Interface edits in a minibinder designed against a Pseudomonadota transcriptional regulatory protein

Target sequence: MPAALKENIVPVPGQIETRLWLQLLSLHGELFASLNSMLNSEFGLSLAKFDVLAQLDRYRDGLALGQLSQNLKVTGGNVSGLVQRLLADDLISREMSSEDRRSFIVRLTPKGEALFRKAAEIHKKHLGKRLENVSAQELDTALSVLKSLSSKLHTDGKKQSRKR

Starting binder sequence: SIEEDLELIRRELDAEAELLRQAKKDDDADQFIAVIKTFLEANGGFIKIVGGFVPPEHKKELEDHQKRYKKILKEFLEFVAEYEARQAAR

Predicted structure:
């Protein structure tokens, strides 16, 4: 048996798709772990707390707890516990909803806004540093391919309603 | 190549272990748990796929990866049980 035949093992069907999936997980996990470590060491923030602050920065008028929980469902989390801890740290405030008296609206405090801005700026620098050895051309190519894959999955992913 | 696949498994195991270490220190570990579960499910499947093609010279490395995977999975399940008990007591 020639050595070349031994090294040219035919991939199992679906093997390249599985490698792609694991490569995406590896990149996500590396950046996720690195980001969480930075947030913890620099700001004493969990990633979950950062995600709440980011949502409230996006929705400056505030979010009801149900809306916040819905927006964070994909990432998971005990939203009540997160909110209680953020309230205790004076990073968010809570007030009764004028439209639904049984619900509360949460929003950033000035302290929470300032903390989030610093954390978001460091996040941007951190991501830039982690990817510094990747050329702008490589990033553009990867982005183009990922957008194409995402589009194809959406088109092939059934006739279901889109959810954000 | 098989060497690249074995290295990918190793990197995934390192990521799973690191995420678990961080989750154990976090009061709000739900997001970590979801991420780690996804990693363990995908990497477990990949380890099985690679196992079907490992030549004899790499069998020891695969077995070491399988052993490490089982240890991380056991530790993860124990952590989840402990974490969920703490959340229920709140």
């Amino acid at each position: 048996m020639p050595a070349a035949l031994k090294e040219n093992i035919v991939p199992v069907p679906g093997q390249i798709e599985t490698r792609l999936w694991l490569q995406l997980l590896s990149l996500h996990g590396e950046l996720f772990a690195s980001l969480n470590s930075m947030l913890n060491s620099e700001f004493g923030l969990s990633l979950a707390k950062f995600d709440v602050l980011a949502q409230l920065d996006r929705y400056r008028d505030g979010l009801a707890l149900g809306q916040l929980s819905q927006n964070l469902k994909v990432t998971g989390g005990n939203v009540s516990g997160l909110v209680q801890r953020l309230l205790a740290d004076d990073l968010i405030s809570r007030e009764m909803s004028s439209e639904d008296r049984r619900s509360f609206i949460v929003r950033l405090t000035p302290k929470g806004e300032a903390l989030f801005r610093k954390a978001a700026e460091i996040h941007k620098k951190h991501l830039g540093k982690r990817l510094e050895n990747v050329s702008a051309q490589e990033l553009d190519t990867a982005l183009s391919v990922l957008k194409s894959l995402s589009s194809k999955l959406h088109t092939d992913g059934k006739k279901q309603s889109r959810k954000r | 190549s098989i060497e690249e696949d074995l290295e990918l498994i190793r990197r995934e195991l390192d990521a799973e272990a690191e995420l678990l270490r961080q989750a154990k220190k976090d009061d709000d570990a739900d997001q970590f748990i979801a991420v780690i579960k996804t990693f363990l499910e995908a990497n477990g499947g990949f380890i099985k796929i690679v196992g079907g093609f490992v030549p004899p010279e790499h069998k020891k490395e695969l077995e070491d990866h399988q052993k490490r995977y089982k240890k991380i999975l056991k530790e993860f399940l124990e952590f989840v049980a402990e974490y969920e008990a703490r959340q229920a007591a709140r």

The site on the target, a transcriptional regulatory protein from Pseudomonadota, was largely helical. The first two helices of the 90-residue binder covered a hydrophobic stretch that included target Leu22, Leu25, Phe32 and Ala33. At its margins, binder Asp5 and Arg11 formed salt bridges with target Arg19 and Glu30, respectively, and the loop joining the two helices reached target Leu82 and Arg85.

All structures and binding outcomes were computed, and none was measured experimentally. Each candidate was made from the best design so far, termed the incumbent, and every edit was to the binder.

1. The first candidate had threonine in place of Phe32, which had rested on target Phe32 and Asn36, and leucine in place of Phe39, which had covered target Leu25, Ser26 and Gly29. Bearing these edits, the binder was predicted to bind more strongly than the starting design, and both were kept. Thr32 only grazed the former partners and Leu39 retained target Leu25, while binder Gln22 reached target Ser37 and binder Gln31 hydrogen-bonded to the backbone of target Ala48. Smaller side chains may have let the helices settle closer, although neither edit was tested alone.

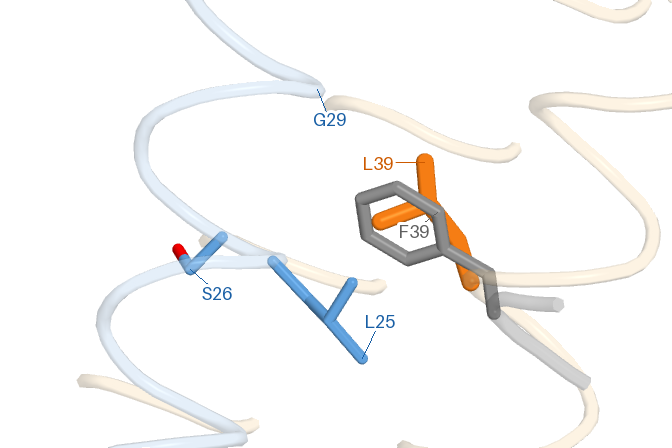
Leucine (new, orange) in place of binder Phe39 (old, gray), with target Leu25, Ser26 and Gly29 (blue). These views use one predicted model apiece and draw its polar contacts as dashes; the description keeps to bonds found in a majority of the models.

2. Tyrosine was put in place of Phe53, which had no lasting contact, and glutamine in place of Arg90, which had lain near the like-charged target Arg85. With both included, the binder was expected to outbind the incumbent, and both were carried forward. Tyr53 brushed target Gln15 and Arg19, and Gln90 had no regular partner. Relief of charge repulsion was a plausible cause, but could not be separated from any effect of the tyrosine.

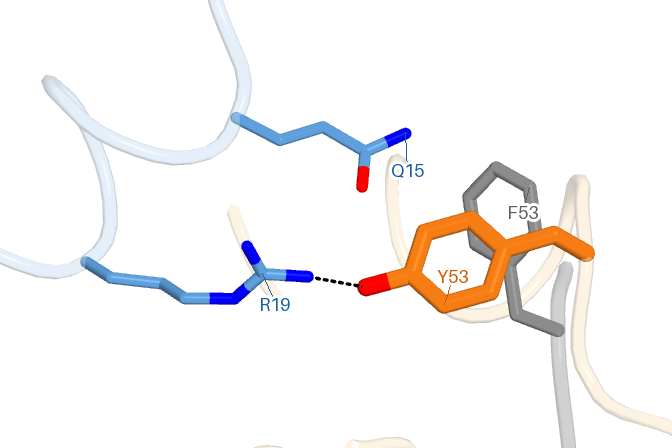
Tyrosine in place of binder Phe53, with target Gln15 and Arg19.

3. Helix 1 received tyrosine in place of Leu8, which had touched target Leu22 and Gln23, and tryptophan in place of Glu12, which had lain against target Ser26 and hydrogen-bonded to its backbone. Judged against the incumbent, the pair conferred diminished predicted binding and was dropped. Tyr8 hydrogen-bonded to target Gln23 but left Leu22, while Trp12 met target Leu22 and bonded to Ser26. Binder Asp26 and Asp28 lost their hydrogen bonds to target Asn36 and Ser46, suggesting that the added bulk shifted the distant loop.

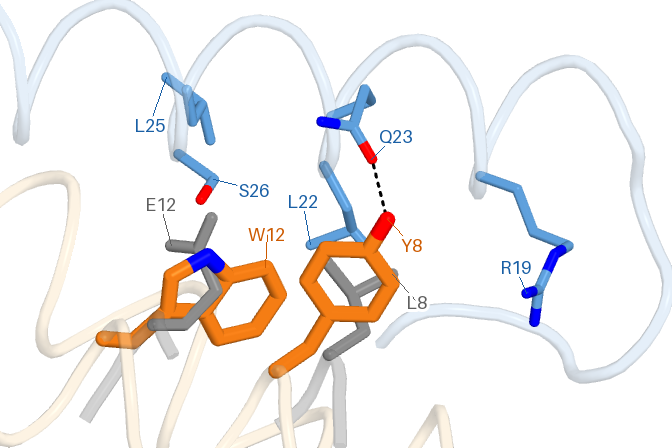
Tyrosine and tryptophan in place of binder Leu8 and Glu12, with target Leu22, Gln23 and Ser26.

4. The loop received glutamine in place of Asp26, a hydrogen-bond partner of target Asn36. Modelled binding by this candidate far surpassed that of the incumbent, which it replaced. Gln26 kept the bond, binder Tyr53 gained packing on target Pro13, and binder Glu12 lost its bond to the backbone of target Ser26. These small changes did not explain the size of the gain, though removing a charge beside binder Asp27 and Asp28 may have eased repulsion within the loop.

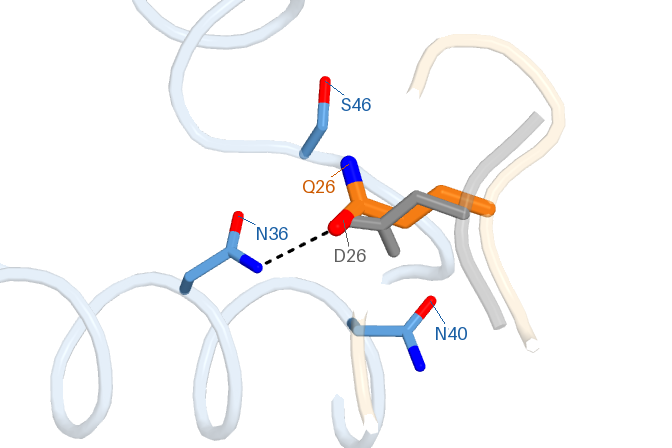
Glutamine in place of binder Asp26, with target Asn36, Asn40 and Ser46.

5. This candidate had isoleucine in place of Asp27, which had formed salt bridges with target Lys49 and Arg85, and glutamate in place of Ile49, which had skimmed target Pro11 and Pro13 from helix 2. Computed binding after these edits was far worse than that of the incumbent, and neither was kept. Ile27 merely packed against target Arg85, and Glu49 hydrogen-bonded to the backbone of target Gly14. The loop also lost its bonds to target Asn36 and Ser46, so its disruption was the likelier cause, although Glu49 may have contributed.

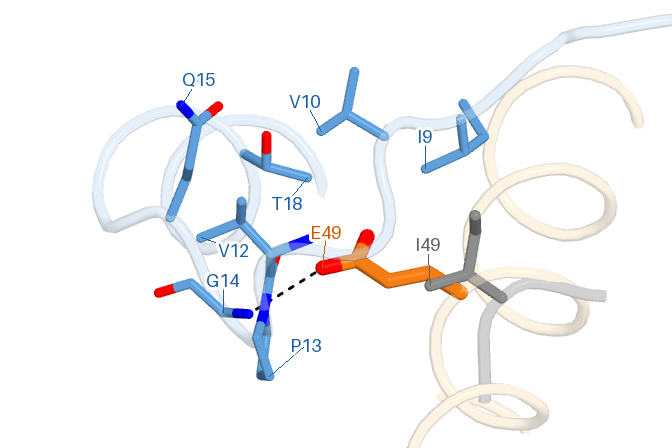
Glutamate in place of binder Ile49, with target Val12, Pro13 and Gly14.

6. Methionine was put in place of Leu19, a helix 1 residue seated on target Phe32 and Ala33. Of the two designs, the better predicted binder was the incumbent, so leucine stayed. Met19 had the same partners, and binder Asp30 gained contact with target Gly77. The contacts did not explain the decline; branched leucine may simply have fitted better than the more flexible methionine.

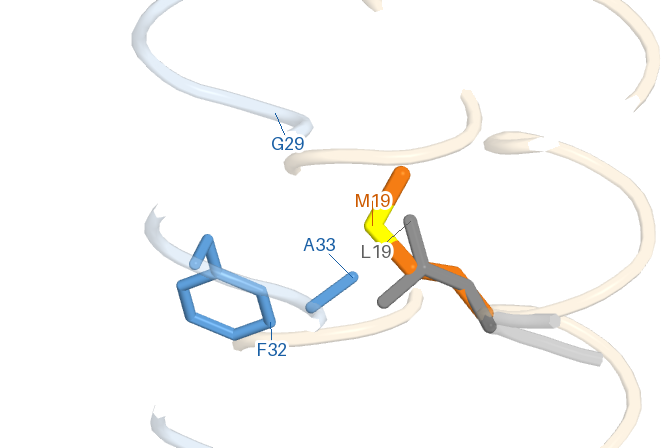
Methionine in place of binder Leu19, with target Gly29, Phe32 and Ala33.

7. Helix 2 received tryptophan in place of Phe46, which had leaned on target Leu22. Bearing this edit, the binder was predicted to bind with essentially unchanged strength, and the incumbent stood. Trp46 also rested on target Leu22, and its larger ring apparently found nothing further to engage.

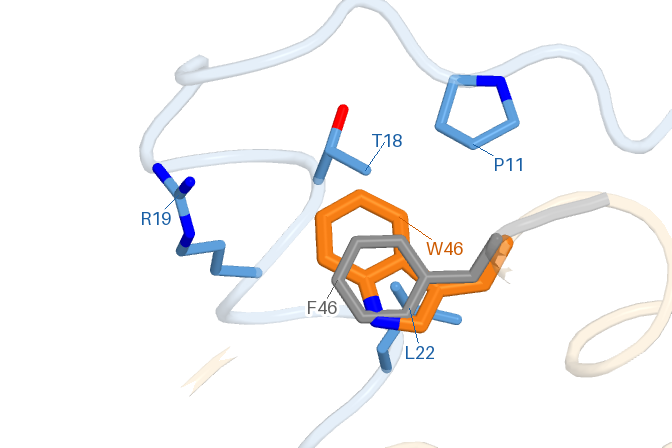
Tryptophan in place of binder Phe46, with target Thr18, Arg19 and Leu22.

8. Alanine was put in place of Leu39, which had contacted target Leu25, and tyrosine in place of Leu77, a helix 3 residue without a regular target partner. With both included, the binder was expected to track the incumbent closely, and neither was adopted. Ala39 scarcely reached target Leu25, and Tyr77 remained unengaged. New contacts from binder Glu12 to target Leu22 and Ser26 may have offset the lost packing.

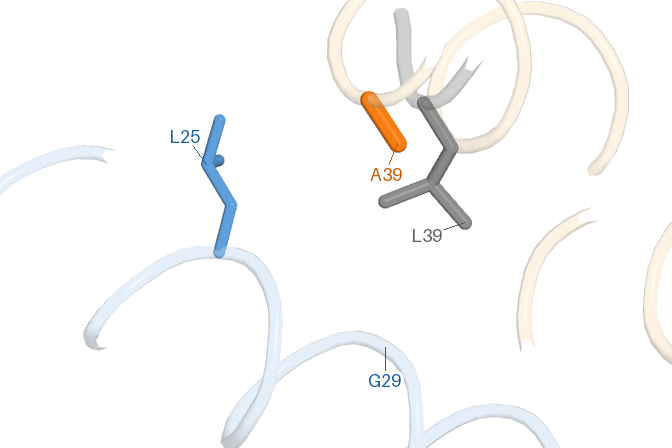
Alanine in place of binder Leu39, with target Leu25 and Gly29.

9. This candidate had methionine in place of Glu12, which had touched target Ser26, and glutamate in place of Asp27, the partner of target Lys49 and Arg85. Judged against the incumbent, the pair conferred no appreciable change in predicted binding and was set aside. Met12 added packing on target Leu22, while Glu27 kept the salt bridge to target Arg85 but lost that to Lys49. A gain and a loss may have cancelled.

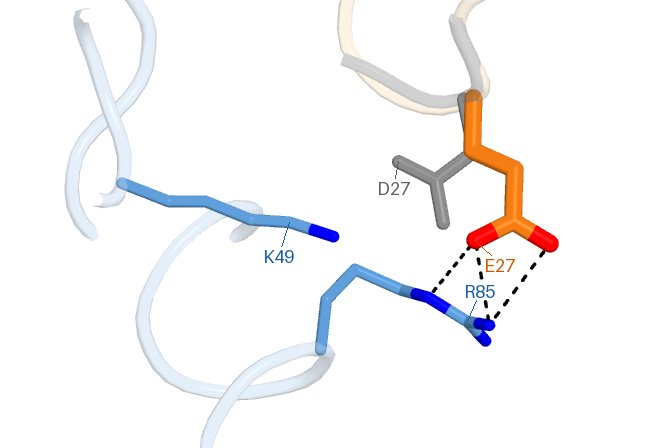
Glutamate in place of binder Asp27, with target Lys49 and Arg85.

10. Helix 1 received leucine in place of Glu18, which had made glancing contact with target Ala33 and Ser37. Modelled binding by this candidate trailed that of the incumbent, and glutamate was retained. Leu18 packed against target Ala33, so the contacts offered no explanation. A polar side chain may have been better suited to this rim position.

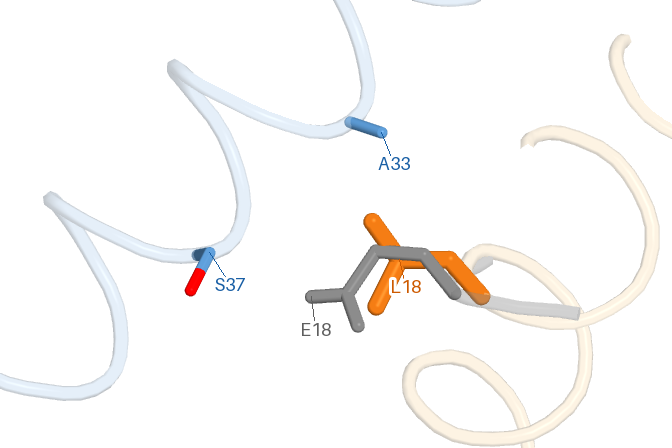
Leucine in place of binder Glu18, with target Ala33 and Ser37.

11. Methionine in place of Glu12, the neighbour of target Ser26, was next tested alone. Computed binding after this edit was better than that of the incumbent, and it was carried forward. Met12 lay against both target Leu22 and Ser26, and binder Leu8 gained contact with target Gln23. The slender nonpolar chain probably extended the hydrophobic interface, and the result implied that Glu27 had masked this benefit in candidate 9.

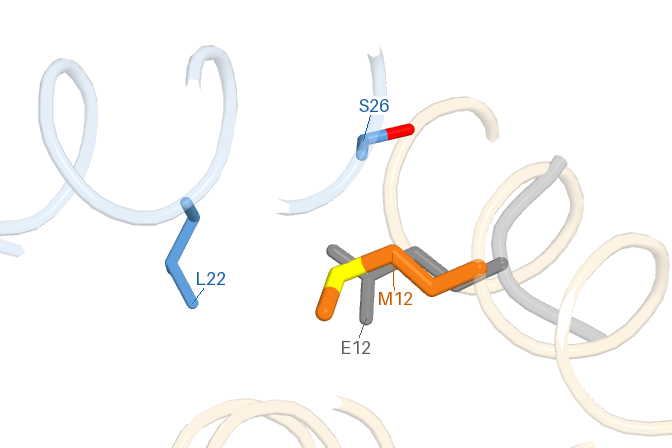
Methionine in place of binder Glu12, with target Leu22 and Ser26.

12. Valine was put in place of Leu8, which had spanned target Leu22 and Gln23. Of the two designs, neither was clearly the better predicted binder, and leucine stayed. Val8 reached only target Leu22, but binder Arg11 gained a hydrogen bond to target Gln23 and packing on Glu30, perhaps compensating for the shorter side chain.

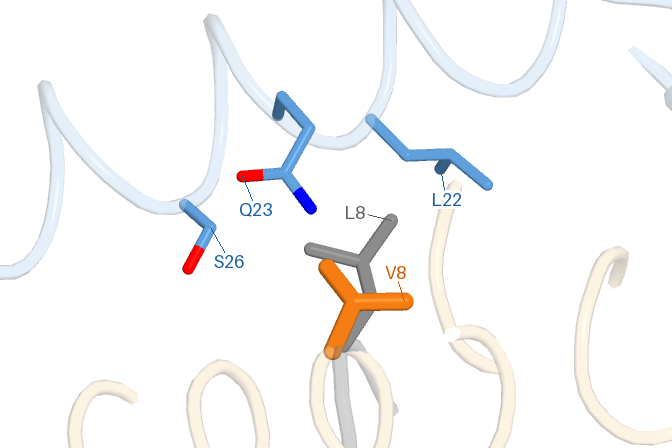
Valine in place of binder Leu8, with target Leu22, Gln23 and Ser26.

13. Glutamine was put in place of Asp28, which had hydrogen-bonded to target Ser46 and nestled against Lys49, Leu82 and Arg85, and leucine in place of Asp30, which had grazed target Gly77 and Asn78. Bearing these edits, the binder was predicted to bind far less strongly than the incumbent, and both were discarded. Gln28 retained only target Leu82, and Leu30 rested on target Asn78. Binder Asp27 also lost its salt bridge to target Lys49 and its backbone bond to Arg85, suggesting that one or both edits unseated the loop.

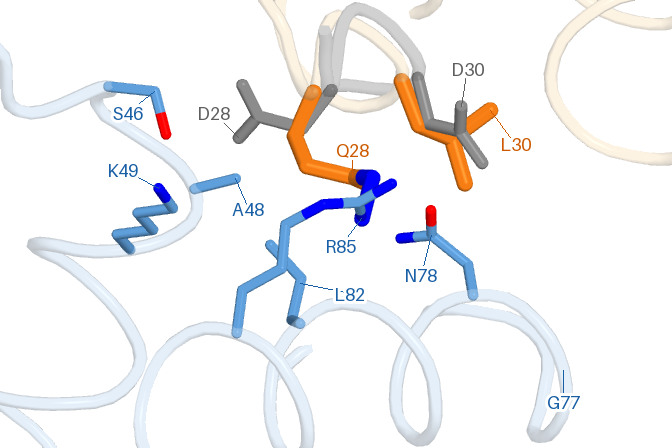
Glutamine and leucine in place of binder Asp28 and Asp30, with target Ser46, Lys49, Asn78 and Leu82.

14. Methionine in place of Leu19, which had covered target Phe32 and Ala33, was combined with lysine in place of Gln22, which had hydrogen-bonded to target Asn36 and the Ala33 backbone. With both included, the binder was expected to underperform the incumbent by a wide margin, and neither was kept. Lys22 made no lasting contact, Met19 held only target Phe32, and binder Gln26 lost its bond to target Asn36. Because Met19 alone had cost less in an earlier incumbent, loss of these hydrogen bonds probably deepened the decline.

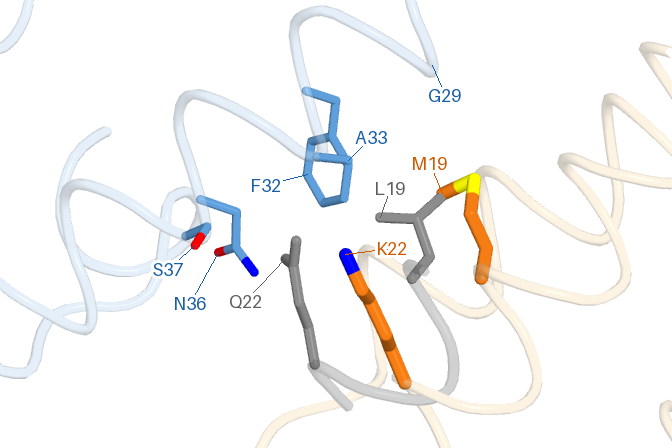
Methionine and lysine in place of binder Leu19 and Gln22, with target Phe32, Ala33, Asn36 and Ser37.

15. This candidate had glutamate in place of both Asp27, which had bridged target Lys49 and Arg85, and Arg68, a helix 3 residue without a regular target partner. Judged against the incumbent, the pair conferred diminished predicted binding and was rejected. Glu27 still touched target Arg85 but formed no salt bridge, and Glu68 remained unengaged. Together with candidate 9, this suggested that the length of the acid mattered, although an effect of Glu68 was not excluded.

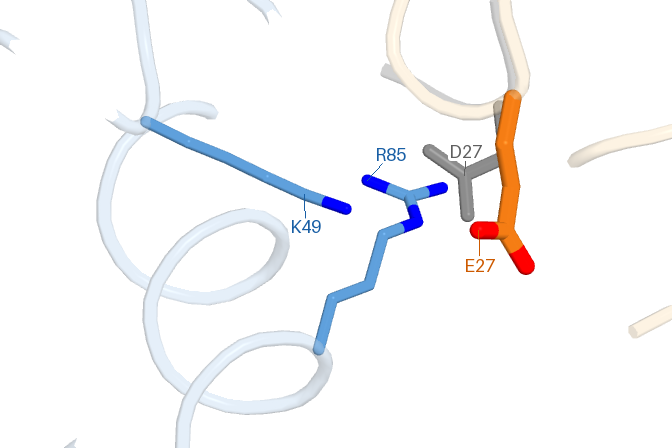
Glutamate in place of binder Asp27, beside target Lys49 and Arg85.

16. The loop received tyrosine in place of Asp28, which had bonded to target Ser46 and touched Lys49, Leu82 and Arg85. Modelled binding by this candidate trailed that of the incumbent, and aspartate stayed. Tyr28 spread across target Ala48, Asn78, Gly81, Leu82 and Arg85 and hydrogen-bonded to the Asn78 backbone. This broader footprint apparently did not make up for losing the negative charge and the hold on target Ser46 and Lys49.

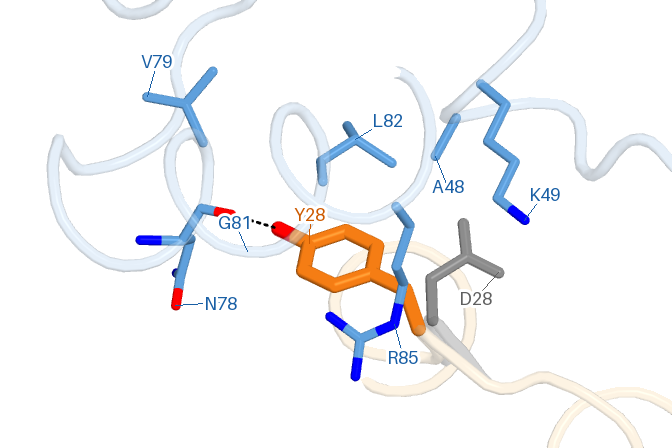
Tyrosine in place of binder Asp28, with target Ala48, Asn78, Gly81, Leu82 and Arg85.

17. Glutamine was put in place of Asp27, the salt-bridge partner of target Lys49 and Arg85. Computed binding after this edit was worse than that of the incumbent, which stood. Gln27 preserved the packing and backbone hydrogen bond with target Arg85, but the neutral amide could not form salt bridges, which probably accounted for the decline. Binder Tyr53 also lost contact with target Pro13.

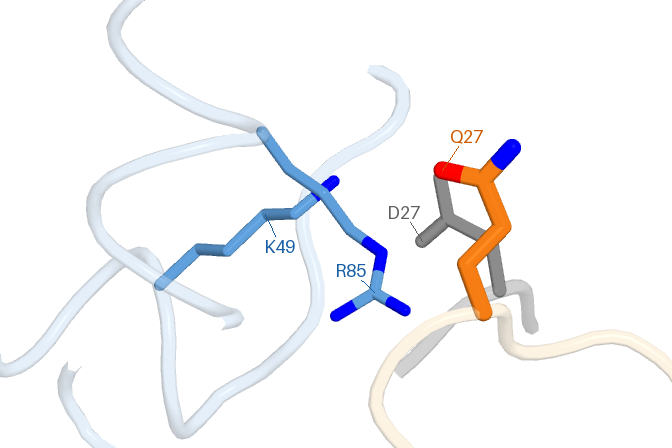
Glutamine in place of binder Asp27, with target Lys49 and Arg85.

18. Helix 1 received arginine in place of Leu8, which had rested on target Leu22 and Gln23. Of the two designs, neither emerged as the better predicted binder, and the incumbent was retained. Arg8 still touched target Leu22 and hydrogen-bonded to Gln23, but brought its positive charge near target Arg19. The new bond and the repulsion may have balanced.

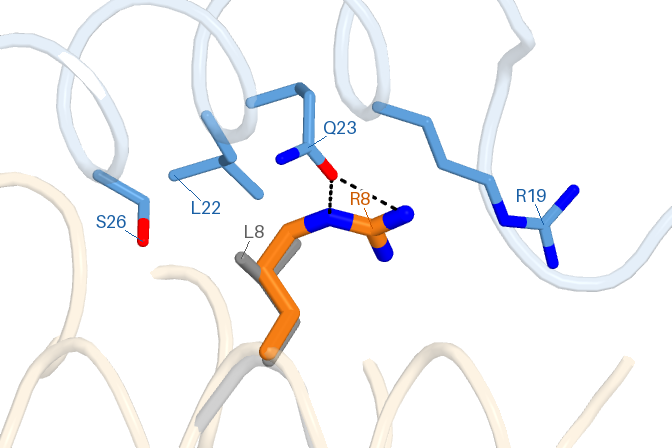
Arginine in place of binder Leu8, with target Arg19, Leu22 and Gln23.

The best design overall was candidate 11, which differed from the start by Met12, Gln26, Thr32, Leu39, Tyr53 and Gln90. It was predicted to bind far better than the starting design, with a confidently modelled interface.

Final binder sequence: SIEEDLELIRRMLDAEAELLRQAKKQDDADQTIAVIKTLLEANGGFIKIVGGYVPPEHKKELEDHQKRYKKILKEFLEFVAEYEARQAAQ

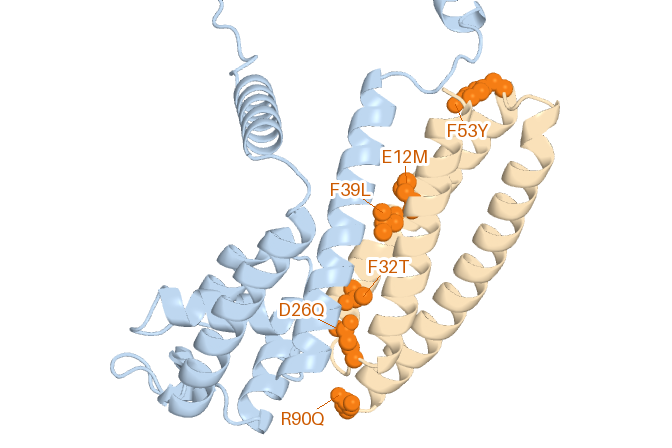
The final complex, with the target pale blue, the binder pale orange and side chains differing from the start as orange spheres.

The predictions favored a binder with a closely fitted polar loop. Short acids served best at binder positions 27 and 28, facing target Lys49, Arg85 and Ser46, as did glutamines at binder positions 22 and 26, bonded to target Asn36. Along the hydrophobic stretch, they favored moderate size: binder Met12 on target Leu22, binder Leu19 on target Phe32 and Ala33, and, as a pair, binder Thr32 and Leu39 on target Phe32 and Leu25. Binder Tyr53 and Gln90 were likewise favored as a pair. Position 8 tolerated valine or arginine, and position 46 tryptophan.

The edits to avoid, by these predictions, were longer or uncharged side chains at binder positions 27 and 28, methionine at 19 (especially with lysine at 22), leucine at 18, and large aromatics at 8 and 12 together.